# Mutating a minibinder against a RelE/ParE family toxin

The target was a bacterial RelE/ParE family toxin from a type II toxin-antitoxin system.

Target sequence: MTLPISVAPAATFDIADGTTAYEATRSGLGREFLHELRRARFQIERFPAGSQQVLPGVWRCLIRRFPFGVFYRTLPDRIEIVAVLPTQADPFRLTVRAELARSQ

Starting 78-residue minibinder: QETAFEEAKAAIKEMREALKHPLTPNEVRKIFYGVEAIMIKARNLLDEEEQEEIKKELKEILEELAKSAAYKILEELQ

Structure prediction before any mutation:
């Protein structure tokens, strides 16, 4: 059984910004970015332990073709995507995103 | 002279006022990035007790913001 995925508010805005930026460079590129993001999401869902840990409790799954990563943590009841940022995102920023994502 | 803590609280109050009304996508993004900026400053300038208070308030704003705006942002993404 796989854990459900939730997307933190900050990650939702990351996805919107990335998609909009790629679409502005070329019509259709935003959709291609979303496609690769969905593939990364499926991989996280099936193999949450298969990604690289980039901070204590935070993992990064690479998005194919685009220099972005999906940053997530595993909670007892769900996998939470906390950010969708450039692959080499600043660890301090990631720490802030993880703190802001926690509901309790 | 306003302290960093008082500045953060004032900014949060303005965000709460803005959330009482429907927001445009640009306003949503502006508030979201404002939340991130406030938290970054809080971690650099405030003590632990003040940081926890600011963090709690920012999380409440984010939850409200996401519920009010997430549908519209996702709709734009198709």
């Amino acid at each position: 059984m796989t854990l459900p995925i939730s997307v933190a508010p900050a990650a939702t805005f990351d996805i919107a910004d990335g998609t909009t930026a790629y679409e502005a460079t070329r019509s259709g590129l935003g959709r291609e970015f979303l496609h690769e993001l969905r593939r990364a999401r499926f991989q996280i869902e099936r193999f949450p332990a298969g990604s690289q840990q980039v901070l204590p409790g935070v993992w990064r799954c690479l998005i194919r073709r685009f220099p972005f990563g999906v940053f997530y943590r595993t909670l007892p009841d769900r996998i939470e995507i906390v950010a969708v940022l450039p692959t080499q995102a600043d660890p301090f920023r990631l720490t802030v995103r993880a703190e802001l994502a926690r509901s309790q | 002279q306003e302290t960093a803590f008082e500045e953060a609280k004032a900014a949060i109050k303005e965000m709460r006022e803005a959330l009482k009304h429907p927001l445009t996508p640009n306003e949503v993004r502006k508030i979201f990035y404002g939340v991130e900026a406030i938290m970054i400053k809080a971690r650099n300038l405030l003590d632990e007790e003040e940081q926890e208070e600011i963090k709690k308030e920012l999380k409440e704003i984010l939850e409200e913001l996401a519920k009010s705006a997430a549908y519209k942002i996702l709709e734009e993404l198709q």

All structures and outcomes here were computed, and no affinity was measured.

The binder lay against the target through helices 2 and 3. Its V28, F32 and L65 gathered around target F13, while M39, I40 and L62 covered a second hydrophobic patch at target F92, V96 and L100. Binder R29 formed a salt bridge with target D17, and binder E36 paired with target R93 and R97.

## 1. Y33→T, E36→P, I40→L

Y33 had hydrogen-bonded to target D17, E36 had paired with the two arginines, and I40 had touched target F92 and V96. The mutant seemed, by prediction, to bind less strongly than the starting design. It could not be placed reliably, but proline probably disturbed helix 2 as well as removing a charge.

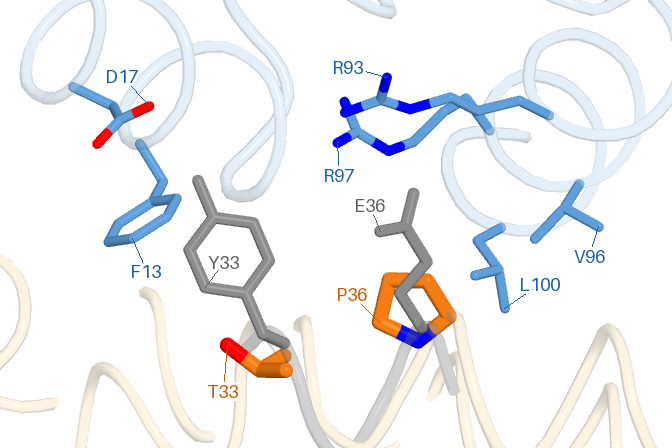
E36→P and Y33→T near target D17, R93 and R97, with old side chains gray, new ones orange and target residues blue. Throughout, dashed lines are the polar contacts of just the one model drawn; the text follows the consensus of the predictions, so the two can differ.

## 2. M39→V, A66→I

M39 had rested on target V96 and L100, while A66 had no stable partner. If tested, this mutant was expected to come out level with the working design, which remained the original. V39 kept only V96, and I66 reached target P9, so losses and gains may have cancelled.

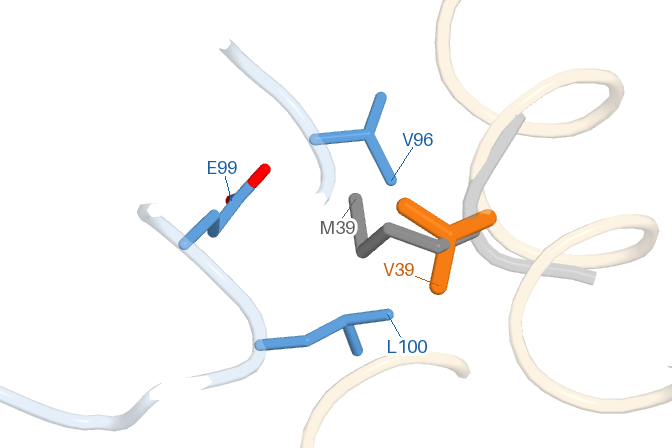
M39→V beside target V96, E99 and L100.

## 3. F32→K, M39→Y, L62→M

F32 had covered target A10 and F13, and both M39 and L62 had met target L100. With these mutations in place, the binder was predicted to fall far short of the working design. No dependable pose emerged; burying lysine against a nonpolar surface was one plausible cost.

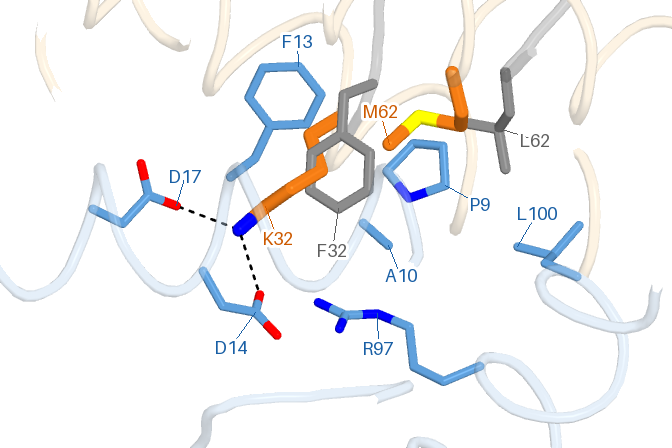
F32→K and L62→M near target A10, F13 and L100.

## 4. E36→D, A66→K

E36 had bridged target R93 and R97, whereas A66 had made no lasting contact. Predicted binding appeared much weaker than the working design's. The placement was uncertain, though aspartate may have been too short to reach both arginines.

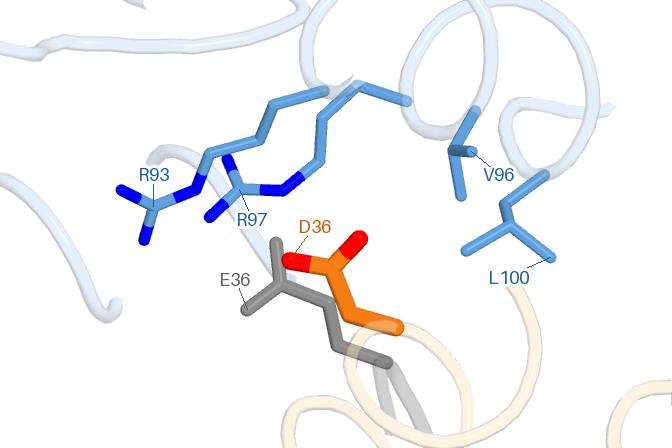
E36→D beside target R93 and R97.

## 5. R43→D, E63→P, L65→M

R43 had leaned on target F92, E63 had grazed target S103, and L65 had touched target F13. In a test, the mutant would be expected to trail the working design. Its contacts were unresolved, but proline, which lacks a backbone amide hydrogen, could have weakened helix 3.

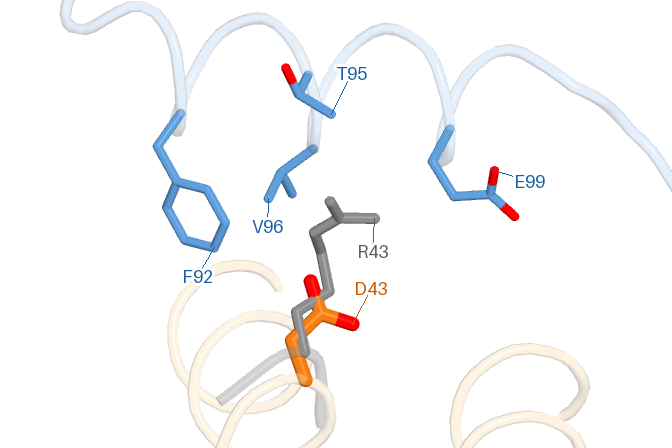
R43→D near target F92 and E99.

## 6. E36→R, N44→R, L65→V

The old residues had contacted target R93 and R97, F92, and F13, respectively. So altered, the binder was computed to underperform the working design badly. No pose was trustworthy, although an arginine facing the target's arginines suggested repulsion.

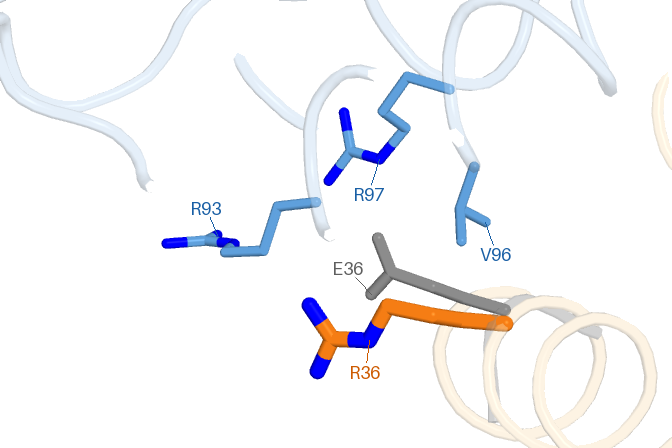
E36→R beside target R93, V96 and R97.

## 7. R29→S, F32→K, E36→D

R29 and E36 had supplied salt bridges on either side of F32, which sat on target A10 and F13. This mutant looked far weaker than the working design in the prediction. It found no clear position, perhaps because charge pairing and hydrophobic packing were disturbed together.

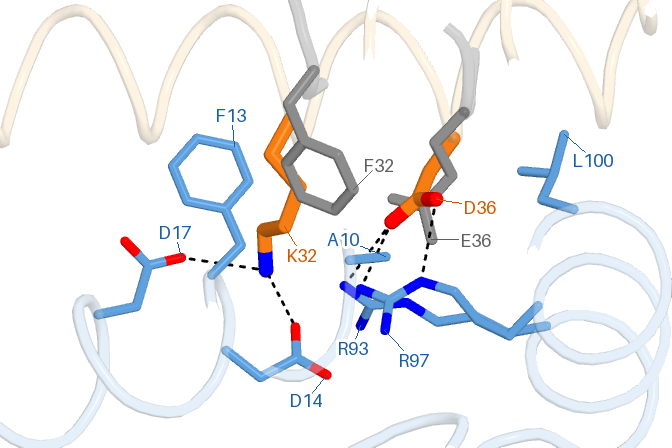
F32→K and E36→D near target F13, R93 and R97.

## 8. R43→E, N44→Y, K59→D

R43 and N44 had touched target F92; K59 had met target L100 and hydrogen-bonded to the backbone of target E99. If tested, the mutant was expected to finish behind the working design. Without a reliable structure, repulsion between the new acids and E99 remained a guess.

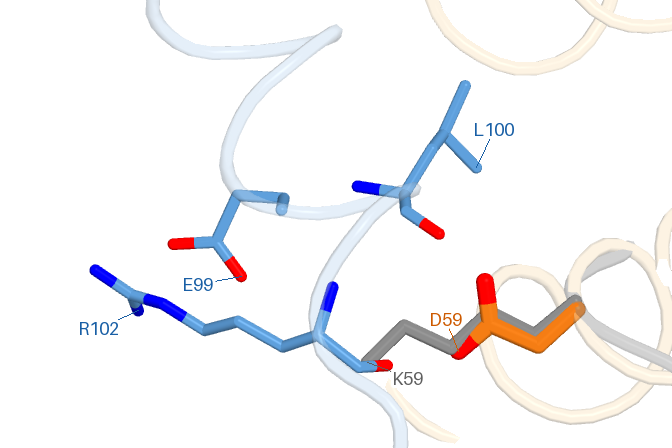
K59→D, laid onto the earlier pose, near target E99, L100 and R102.

## 9. V28→L, F32→M, A69→M

V28 and F32 had flanked target F13, and A69 had lacked a steady partner. With all three changed, the binder was predicted to outperform the working design by a wide margin, and replaced it.

L28 and M32 preserved the old contacts, while M69 reached target F13, A16 and D17. The pose shifted, bringing helix 3 against target P9, A10 and T12, while binder Y33 left D17 and binder I40 left target F92. Flexible methionine plausibly filled vacant space at position 69, though its contribution was not isolated.

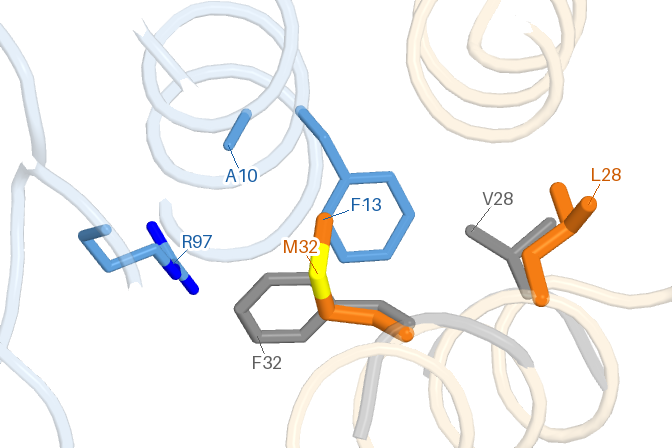
F32→M and V28→L near target A10 and F13, with the old binder laid onto the new pose.

## 10. E36→W, K55→M

E36 had still held target R93 and R97, while K55 had only brushed target E99 and L100. Modelled binding seemed much weaker than that of the new working design. The complex was poorly defined; bulky, neutral tryptophan presumably could not replace the salt bridges.

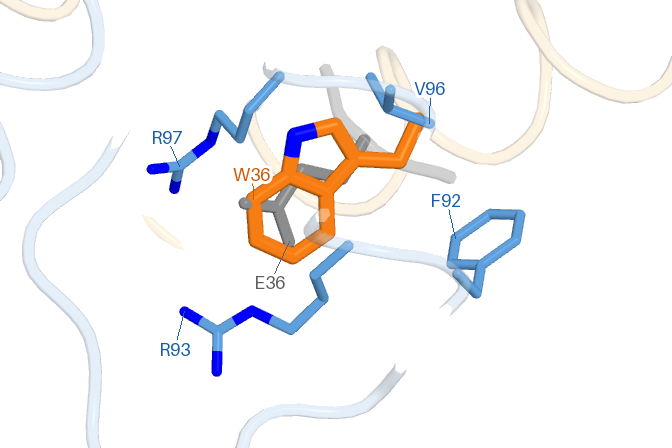
E36→W among target F92, R93, V96 and R97.

## 11. P25→E, K59→A, L77→V

P25 had skimmed target T20, K59 had contacted target L100 and R102, and L77 had reached target I15, L37 and R41. The mutant was expected to tie with the working design and was not kept. A59 and V77 disengaged, but E25 and binder I73 settled on T20, possibly compensating.

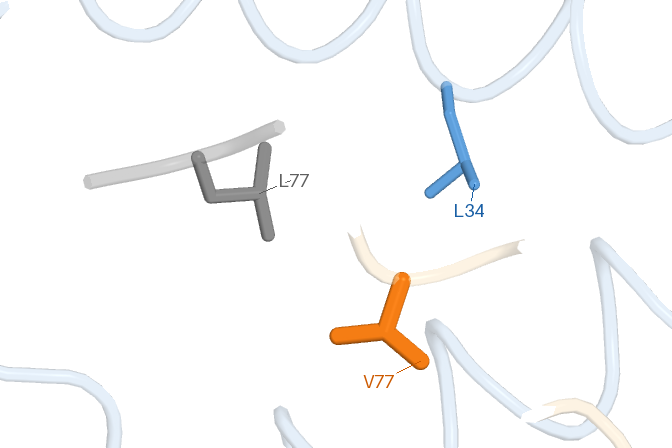
L77→V near target L34, with the old binder laid onto the new pose.

## 12. M32→R, E63→D

M32 had lain against target A10 and F13, and E63 against target P9. With this pair in place, predicted binding fell far below the working design's. R32 kept F13 and gained a salt bridge to target D17 but lost A10, and D63 scarcely reached P9. The new charge pair apparently did not repay the lost packing, consistent with the earlier lysine mutants at position 32.

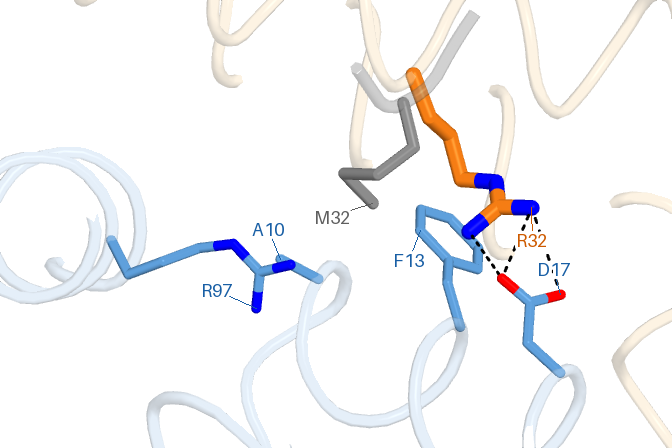
M32→R near target A10, F13 and D17.

## 13. L65→E, I73→D

L65 had touched target F13, and I73 had nestled against target I15, A16 and L34. The mutant appeared, computationally, to bind far less strongly than the working design. E65 stayed against F13, while D73 lost its partners. Stripping water from a carboxylate beside a hydrophobic surface was probably costly.

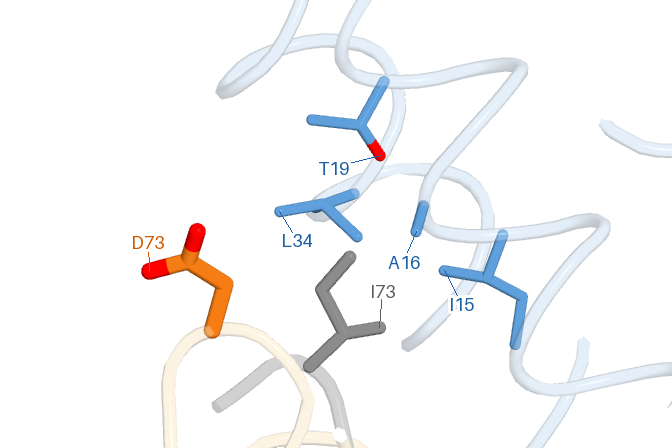
I73→D near target I15, A16 and L34.

## 14. R29→S, M39→A

R29 had paired with target D17, and M39 had spanned target V96 and L100. If tested, this mutant was expected to lag behind the working design. S29 lost the salt bridge and A39 retained only L100, suggesting that these small side chains left too much uncovered.

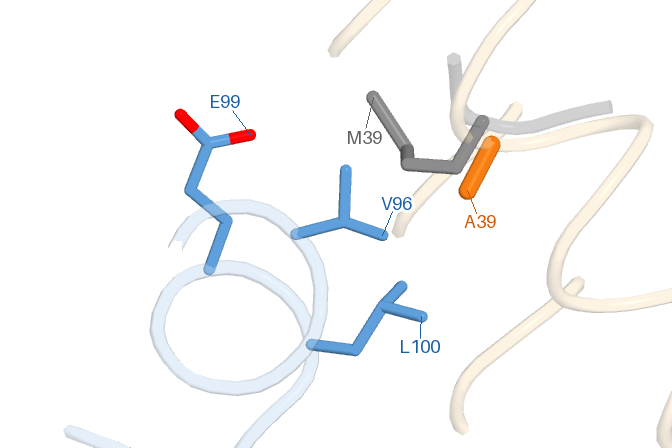
M39→A beside target V96 and L100.

## 15. R43→I, K55→L

R43 had formed a salt bridge with target E99, and K55 had grazed target E99 and L100. With both replaced, the binder was predicted to beat the working design and was carried forward.

I43 rested on E99, and L55 fitted against target L100, R102 and Q104. Binder E52 gained a salt bridge to R102, V35 reached L100, and I40 regained target F92. Broader packing around the target's C-terminal end probably outweighed the lost charge pair.

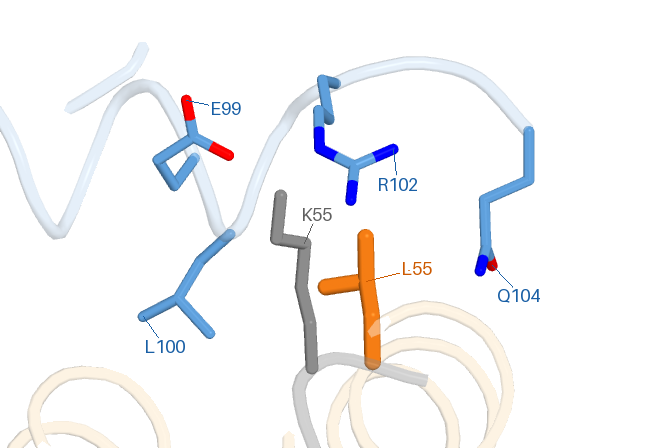
K55→L near target L100, R102 and Q104.

## 16. L28→F, L58→M, M69→P

L28 had contacted target F13, L58 target L100, and M69 target F13, A16 and D17. Predicted binding looked far weaker than the working design's. In a shifted pose, F28 kept F13, M58 hardly met L100, and P69 had no stable contact. Proline likely both removed packing and distorted helix 3.

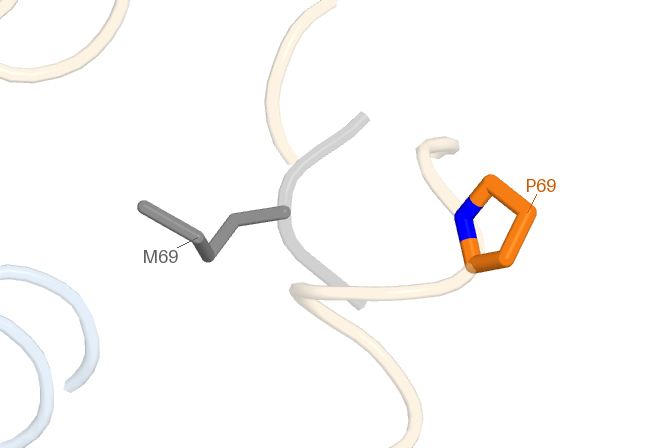
M69→P, with the old binder laid onto the new pose.

## 17. P25→R, A70→V, I73→M

P25 had touched target T20, A70 had brushed target A16, and I73 had covered target A16 and T19. The mutant was expected to come out ahead in a test and became the working design.

R25 formed a salt bridge with target D17 and lay along target T20 and A21. M73 kept the old contacts and added a backbone hydrogen bond with T20, while V70 remained marginal. Binder E76 also reached target A24, so a longer grip on this target helix may explain the gain.

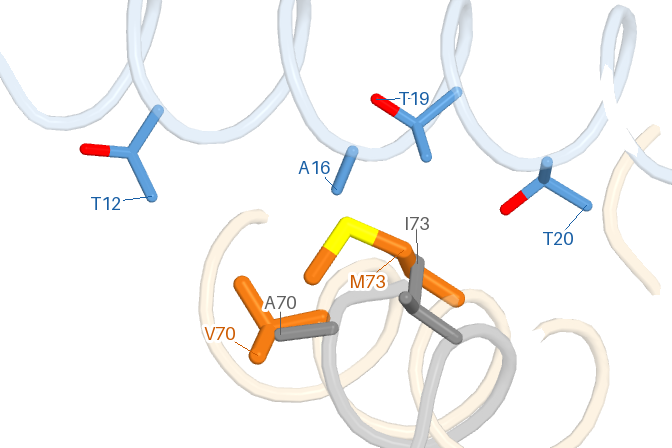
I73→M and A70→V near target T12, A16, T19 and T20.

## 18. E63→P, L65→F

E63 had sat against target P9, and L65 against target F13. With these mutations, the binder was computed to do far worse than the working design. No convincing pose resulted; a proline within helix 3 and crowding at F13 were both possible causes.

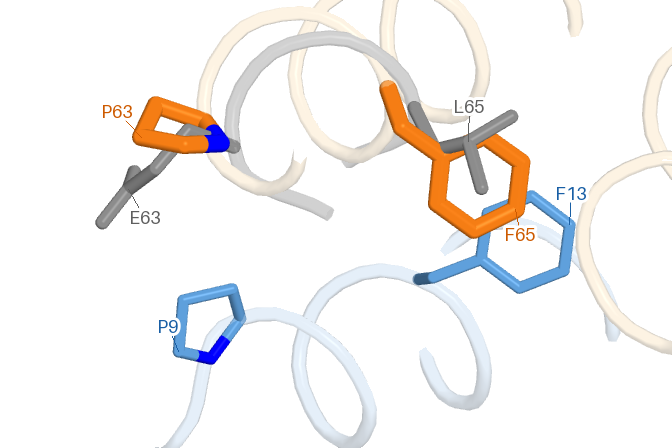
L65→F and E63→P, laid onto the earlier pose, near target P9 and F13.

## 19. R29→N, I40→A

R29 had paired with target D17, and I40 had covered target F92 and V96. Predicted binding seemed about equal to that of the working design, which was retained. N29 hydrogen-bonded to D17 and touched target F13, while A40 kept F92. Binder R25 may have made another positive charge near D17 dispensable.

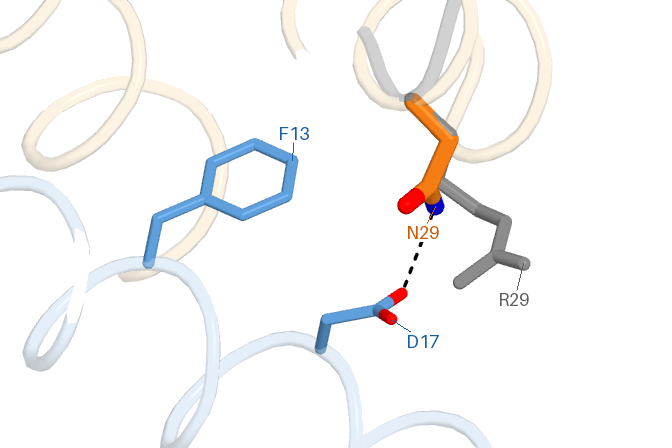
R29→N beside target F13 and D17.

## The final design

Mutant 17 was the best overall, combining its own mutations with those of mutants 9 and 15. Its interface was modelled with confidence, and its predicted binding far exceeded that of the start.

Final sequence: QETAFEEAKAAIKEMREALKHPLTRNELRKIMYGVEAIMIKAINLLDEEEQEEILKELKEILEELAKSMVYKMLEELQ

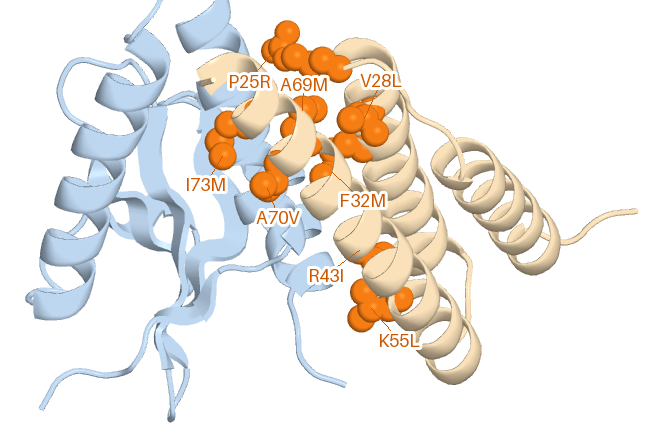
The final complex, with the target pale blue, the binder pale orange and side chains differing from the start as orange spheres.

## What this target wants

The predictions favored uncharged, hydrophobic side chains on two patches: binder L28, M32, L65 and M69 around target F13, and binder V35, M39, L55, L58 and L62 around target L100. Binder M73 extended the cover to target A16 and T19, and I43 lay against target E99.

They also favored complementary charges alongside: binder E36 facing target R93 and R97, E52 facing target R102, and R25 facing target D17, supported by arginine or asparagine at binder position 29.

They disfavored replacing E36, even with aspartate, putting charges at binder positions 32, 65 or 73, and introducing proline within either contacting helix. Because every mutant carried several mutations, these preferences for individual positions remained inferences.